A nanobody against ferrous iron transport protein A

The target is ferrous iron transport protein A from Gammaproteobacteria: MPAAVSLNQLPKGAWAVVRRLAGGSELASRLAGLGLVVGARLVVLQNAGHGPMLVNVRDTRIALGRGEATKVLVEEAAP

The starting nanobody, numbered sequentially along its chain, is: EVQLVESGGGLVQTGGSLRLSCTASGSLLDLRNMGWYRQVPGTQYELVAGIINRVELLYEDSVKGRFTISRDNAKNTLYLQMNSLKPEDTGMYYCAGESRKENRVSWGQGTQVTVSS

The predicted pose of the binder on its target:
Amino acid sequence: MPAAVSLNQLPKGAWAVVRRLAGGSELASRLAGLGLVVGARLVVLQNAGHGPMLVNVRDTRIALGRGEATKVLVEEAAP
Amino acid sequence: EVQLVESGGGLVQTGGSLRLSCTASGSLLDLRNMGWYRQVPGTQYELVAGIINRVELLYEDSVKGRFTISRDNAKNTLYLQMNSLKPEDTGMYYCAGESRKENRVSWGQGTQVTVSS
């Protein structure tokens, strides 16, 4: 079983499923409004290791600050 | 579940070209995101090229200008045109797609690309 990792660790093109949001309720509510909830599937569009991280969830492109991305725990979907 | 089948891999000389095909069991229009990934055994796989939200093209930096992702919706086939191939492009190439209806990612079995020096 792959362990959950912080979203900020995933490279461009990685596919993942959200397993847990480690932030407070305010962060969870904001991300839920954008579709980033437990069980959501995403693909990383941009992660340069600095600056905002960009992901795609369903039909929505979401920009996350580095701190926010560390609080999104995901399971990477690999072959 | 969408089934994805890759083809078109093989042995090619440095500087050569190869075209990979990925045929889906259903309509490609049902895939929200799709793309090509590659892996050398013992390493992590990496994105090669993708089509995101059905329209946005995404390329790994080392393949920009050499590889082109495209699709033919009538044939339910995703393509990867690989030009100016280098030995470092050698690896197993996988097609992957995210089904909008099933909210899951499907992967093909892979096709081997070997670029001789």

All structures and effects on binding described here are computed, not measured, with each outcome reflecting how a predicted interface scores.

The first variant puts threonine in place of the binder's Asn33 (CDR1) and tryptophan in place of Val105 (CDR3). Neither old residue has assignable contacts, because the starting design lacks a reliable pose. The variant scores below the start, and its placement is also uncertain.

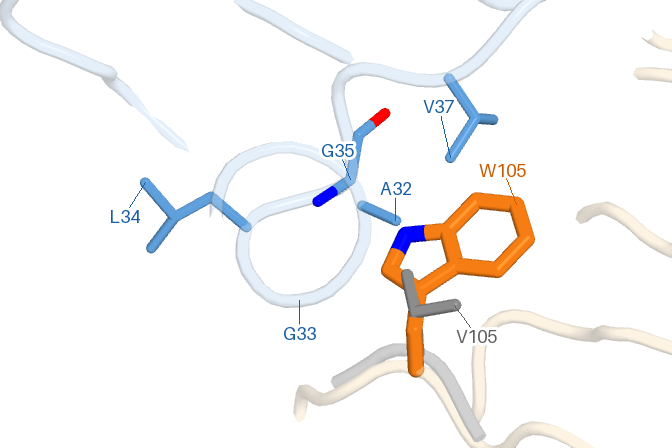
Tryptophan in place of Val105 near target Leu34 and Val37, with the old binder laid onto the new pose, the old side chain gray, the new one orange and target residues blue. Dashes in these pictures mark polar contacts in a single prediction; the text counts only contacts that most of the models share.

Next come serine in place of the binder's Met34 (CDR1), serine in place of Ile52 (CDR2) and glutamine in place of Asn103 (CDR3). Together they are predicted to impair binding. No dependable pose emerges to explain why.

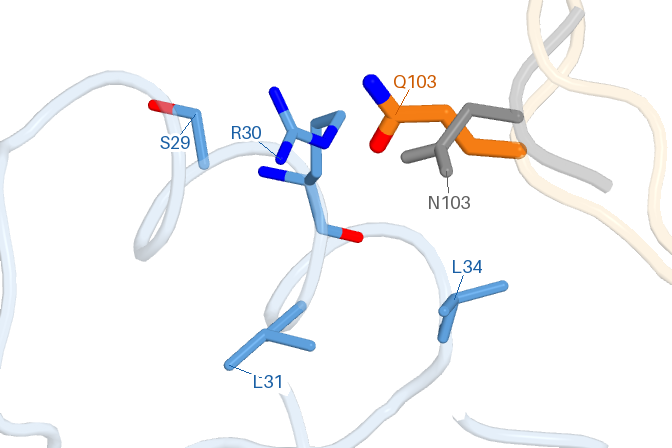
Glutamine in place of Asn103 near target Ser29, Arg30 and Leu31, with the old binder laid onto the new pose.

Tryptophan in place of the binder's Asn33, tried alone, ranks lower than the start. The position may suit a small amide better than a bulky ring, but the pose is too uncertain to tell.

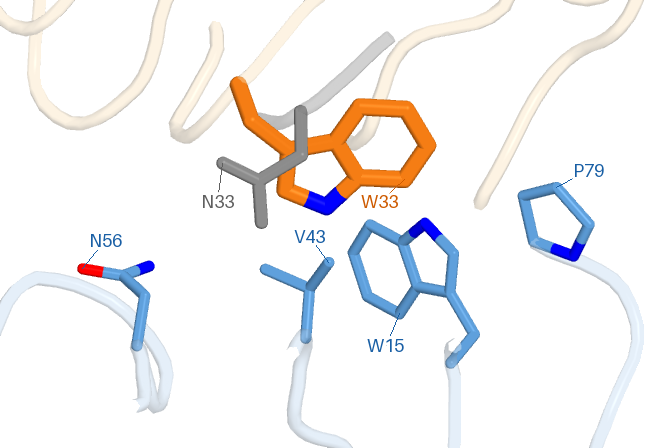
Tryptophan in place of Asn33, with target Trp15, Val43, Asn56 and Pro79.

Asparagine in place of the binder's Arg32 (CDR1) is paired with arginine in place of Leu58 (CDR2). The result is a predicted loss, again without trustworthy contacts, and the start remains the running best.

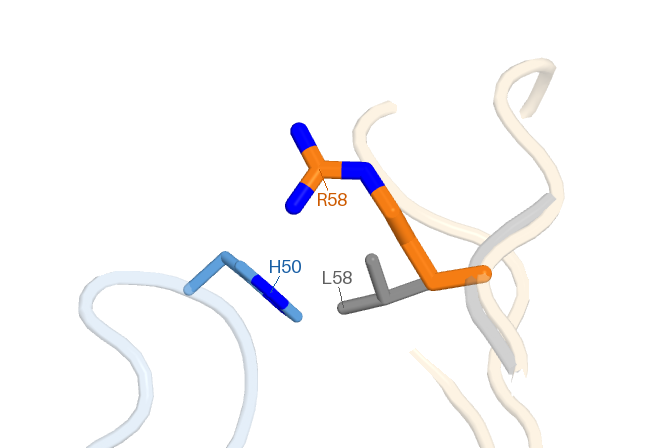
Arginine in place of Leu58 near target His50, with the old binder laid onto the new pose.

A variant confined to CDR3 has aspartate in place of Glu98, tryptophan in place of Arg100 and isoleucine in place of Val105. It is predicted to improve binding, and all three swaps enter the running best. The nanobody now settles against the target's strands. Its Asp98 lies against target Trp15 and forms a salt bridge with target Arg41, while its Ile105 rests on both and its Trp100 only grazes the arginine. The shorter acid may position its charge better, and isoleucine may cover more nonpolar surface, but this variant cannot separate their effects.

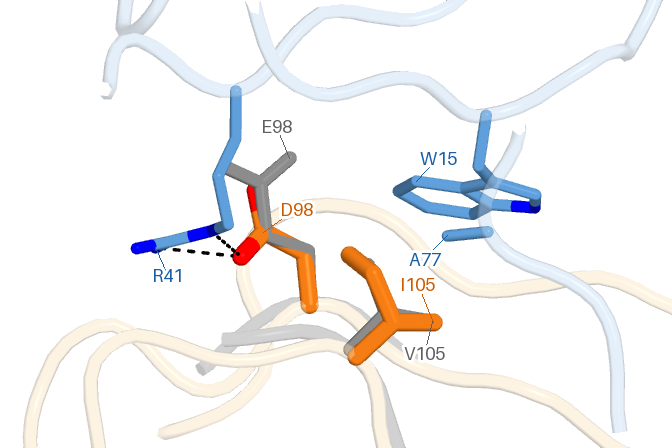
Isoleucine in place of Val105 and aspartate in place of Glu98, with target Trp15, Arg41 and Ala77.

The binder then receives glycine in place of Arg32, glycine in place of Asn53 and isoleucine in place of Tyr59, the latter two in CDR2. Arg32 leans on target Arg58, Asn53 hydrogen-bonds to target Asn56 and touches target Asp59, and the backbone of Tyr59 hydrogen-bonds to target Lys12. The variant ranks about level with the running best and is not kept. Neither glycine holds a contact, but the backbone bond survives and binder Trp100 reaches target Arg58. The lost contacts seem either minor or compensated.

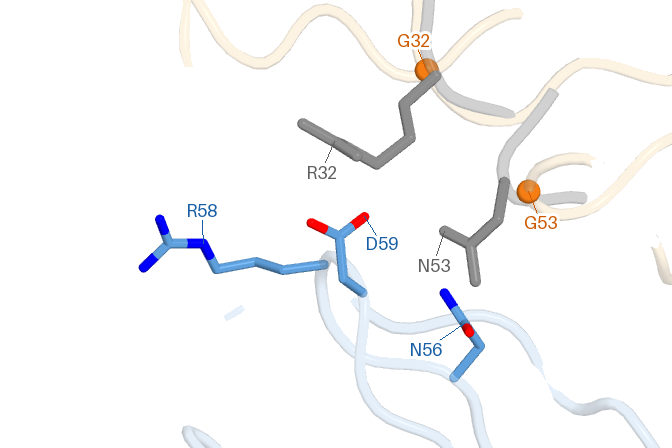
Glycine in place of both Asn53 and Arg32, with target Asn56, Arg58 and Asp59.

In CDR3, serine in place of Arg104 accompanies valine in place of Ile105. The arginine brushes target Arg41, and the isoleucine covers target Trp15 and Arg41. The pair is predicted to weaken binding, and the pose becomes uncertain. Valine, one carbon smaller, may fill the space less well, though the serine could also be responsible.

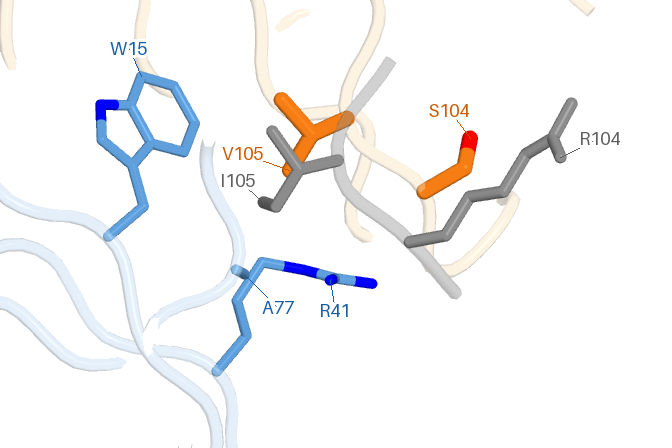
Valine in place of Ile105 and serine in place of Arg104, with target Trp15, Arg41 and Ala77.

Another variant has tryptophan in place of the binder's Asp98, which contacts target Trp15 and pairs with target Arg41, and lysine in place of the lightly engaged Arg104. It scores far below the running best and has no settled pose. Since lysine preserves the positive charge, exchanging a small acid for a large ring is the likelier cause.

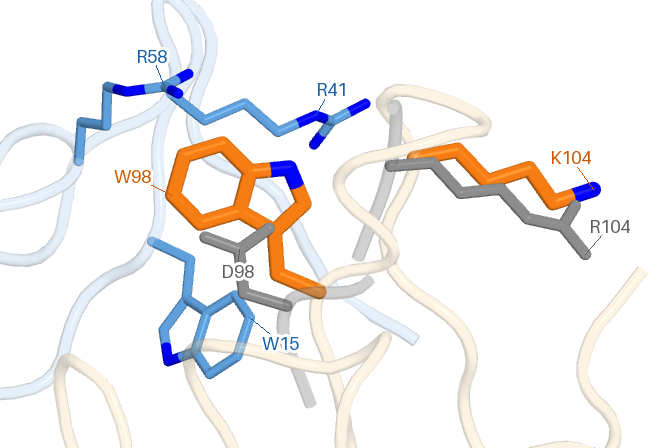
Tryptophan in place of Asp98 and lysine in place of Arg104, with target Trp15, Arg41 and Arg58.

Arginine in place of the binder's Trp100, which skims target Arg41, restores the starting residue. Predicted binding is essentially unchanged, and tryptophan stays. The arginine finds no lasting partner, while binder Asn53 gains a hydrogen bond to the backbone of target Asp59. This suggests that the earlier CDR3 gain comes from Asp98, Ile105 or both.

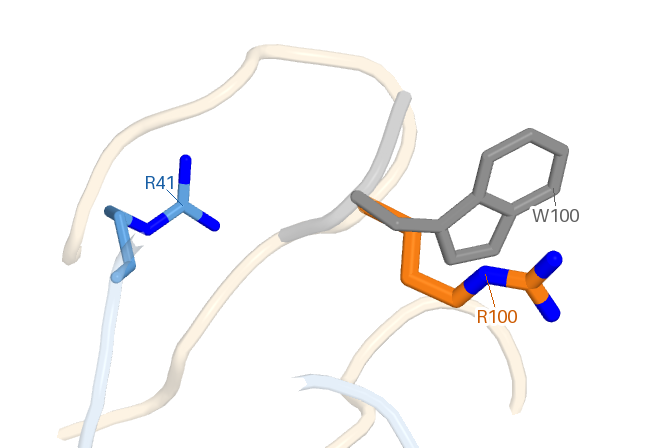
Arginine in place of Trp100, with target Arg41.

Tyrosine goes in place of both Asp98 and Arg104, binder residues that meet target Arg41 through a salt bridge and a glancing touch, respectively. The predicted loss is large, and the pose is no longer reliable. An aromatic ring at position 98 again removes the charge pairing, a plausible cause although the second swap may contribute.

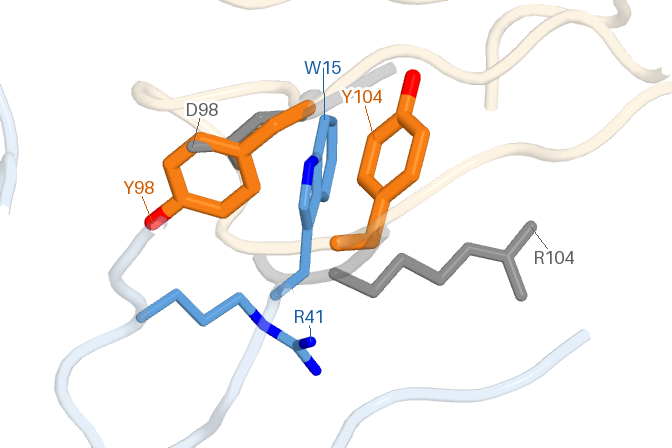
Tyrosine in place of both Asp98 and Arg104, with target Trp15 and Arg41.

Serine in place of Asn33 and alanine in place of Ile105 alter two binder side chains that lie against target Trp15, the isoleucine also meeting target Arg41. The variant ranks far lower and cannot be placed with confidence. Shrinking both probably leaves the indole ring poorly covered.

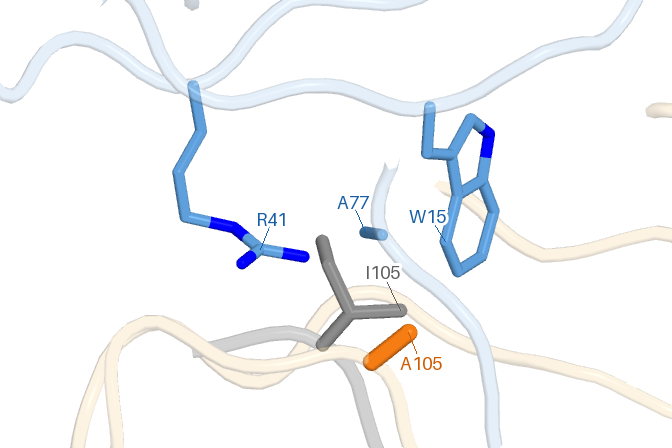
Alanine in place of Ile105, with target Trp15, Arg41 and Ala77.

Tyrosine in place of Asp98 is next combined with aspartate in place of Ile105, so two binder residues touching target Trp15 and Arg41 change together. This is predicted to impair binding severely, and no clear pose remains. An acid at position 105 apparently cannot stand in for the one at 98 here, and burying its charge against an indole may be costly.

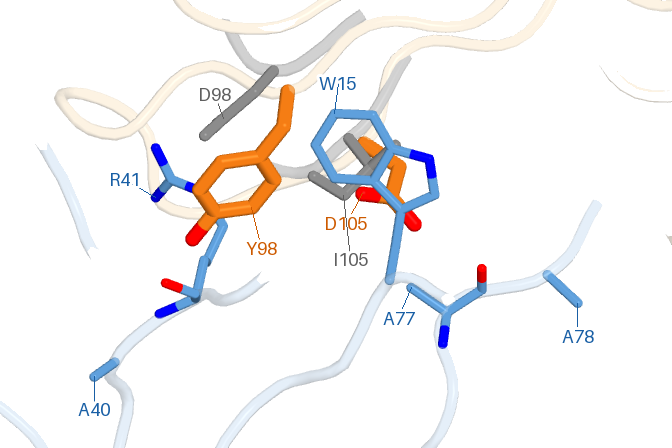
Tyrosine in place of Asp98 and aspartate in place of Ile105, laid onto the earlier design's pose beside target Trp15, Arg41 and Ala77.

Leucine in place of the binder's Asn33, a neighbour of target Trp15, is tested alone. It scores far below the running best, with its pose in doubt. Leucine is close to asparagine in size, so the amide's polarity or flat shape probably matters. That would also fit the predicted losses in variants with threonine, tryptophan or serine here.

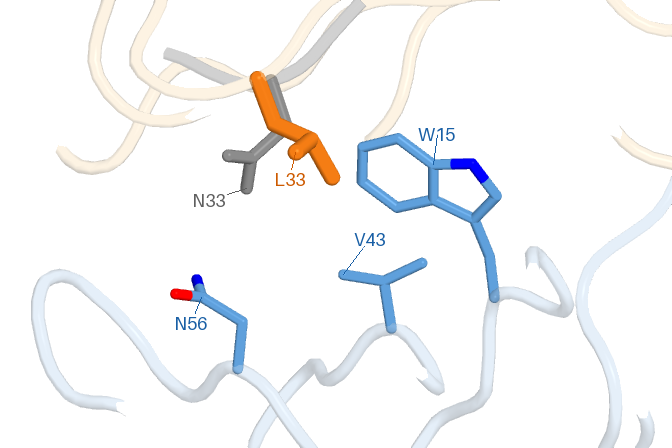
Leucine in place of Asn33, with target Trp15, Val43 and Asn56.

Valine in place of the binder's Ile52 comes with tyrosine in place of Asn103. The isoleucine sits on target Leu45 and Asn56, and the asparagine hydrogen-bonds to target Arg41. The variant scores about the same and is set aside. Valine keeps both contacts and, along with binder Asn33, reaches target Val43, while tyrosine only brushes the arginine. Binder Tyr37 and Leu58 lose their packing against target Gly13 and Lys12, respectively, and binder Asn53 loses its bond to target Asn56. These shifts may roughly cancel.

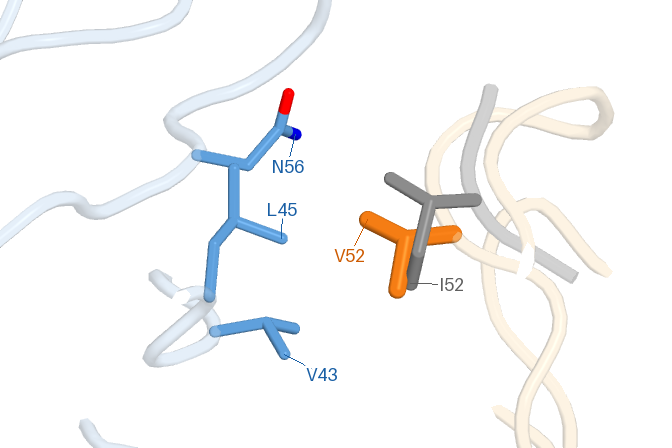
Valine in place of Ile52, with target Val43, Leu45 and Asn56.

Glutamine in place of Tyr59 and glutamate in place of Asn103 change binder residues that hydrogen-bond to target Lys12 and Arg41, respectively. The variant ranks higher and becomes the running best. Gln59 keeps the backbone bond, whereas Glu103 scarcely meets the arginine and shows no salt bridge. Binder Trp100 now rests on target Arg58, and binder Ile105 extends to target Ala77. A small adjustment in fit may explain the predicted gain, but neither swap can be credited alone.

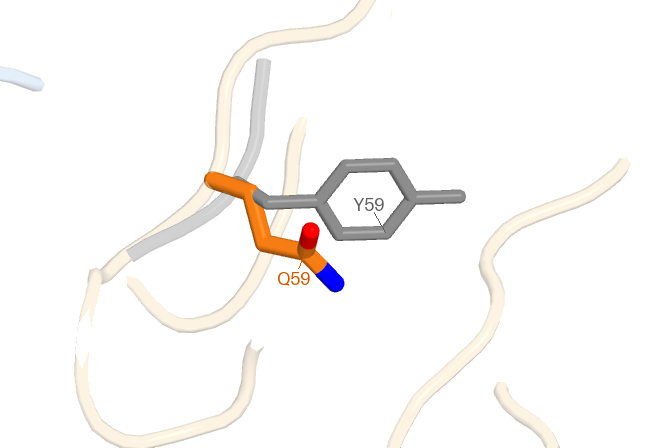
Glutamine in place of Tyr59, with no target residue near enough to draw.

Glycine in place of the binder's Gln59 removes the side chain from the residue whose backbone bonds to target Lys12. It is predicted to strengthen binding greatly and is kept. Gly59 itself hardly touches the lysine, but contacts shift elsewhere. Binder Arg32 forms a salt bridge with target Asp59, binder Asn53 hydrogen-bonds to that aspartate's backbone, and binder Ile52 reaches target Val43. Binder Glu56 gives up a salt bridge with target Arg61, and binder Leu58 leaves target Leu45. The effect seems indirect, with glycine's small size or backbone freedom perhaps letting the loops seat better.

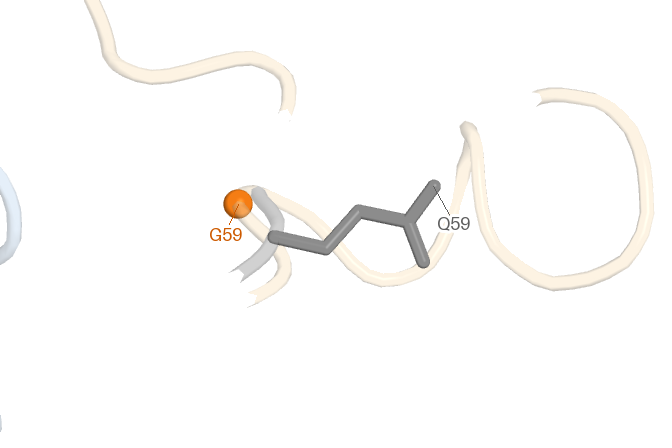
Glycine in place of Gln59, with no target residue near enough to draw.

The best design overall carries Gly59, Asp98, Trp100, Glu103 and Ile105, has a confidently predicted interface and scores far above the start: EVQLVESGGGLVQTGGSLRLSCTASGSLLDLRNMGWYRQVPGTQYELVAGIINRVELLGEDSVKGRFTISRDNAKNTLYLQMNSLKPEDTGMYYCAGDSWKEERISWGQGTQVTVSS

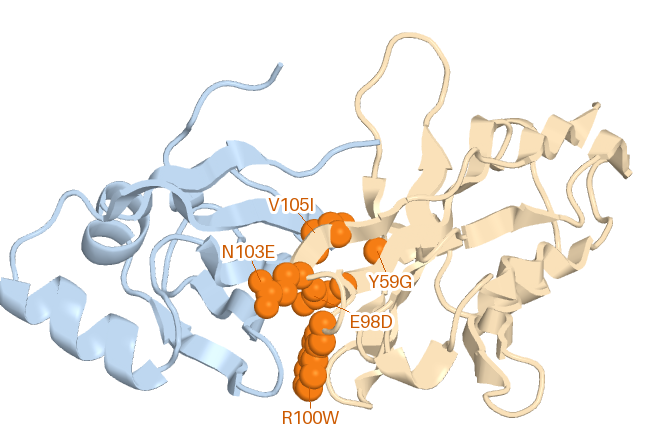
The whole final complex, with the target pale blue, the binder pale orange and side chains that differ from the start as orange spheres.

The predictions favor a binder that surrounds target Trp15 and pairs with the neighbouring target Arg41. Binder Asn33, Tyr37, Ile52, Ala96, Asp98, Ile105 and Trp107 all meet that tryptophan. The preferred binder side chains are a small acid at 98, a branched hydrophobe of isoleucine's size at 105 and asparagine at 33, which in the final model also hydrogen-bonds to the backbone of target Arg58. In CDR2, glycine is favored at 59, and either isoleucine or valine appears able to cover target Val43 and Leu45 from position 52. The binder's framework aromatics Tyr45, Tyr94 and Trp107 hold the target's C-terminal end, though no swap tests them.

Binder positions 100 and 103 look more tolerant. The predictions disfavor replacing the binder's Asn33, as well as variants with an aromatic ring at 98 or a smaller or charged residue at 105, although those two positions are only ever changed alongside others.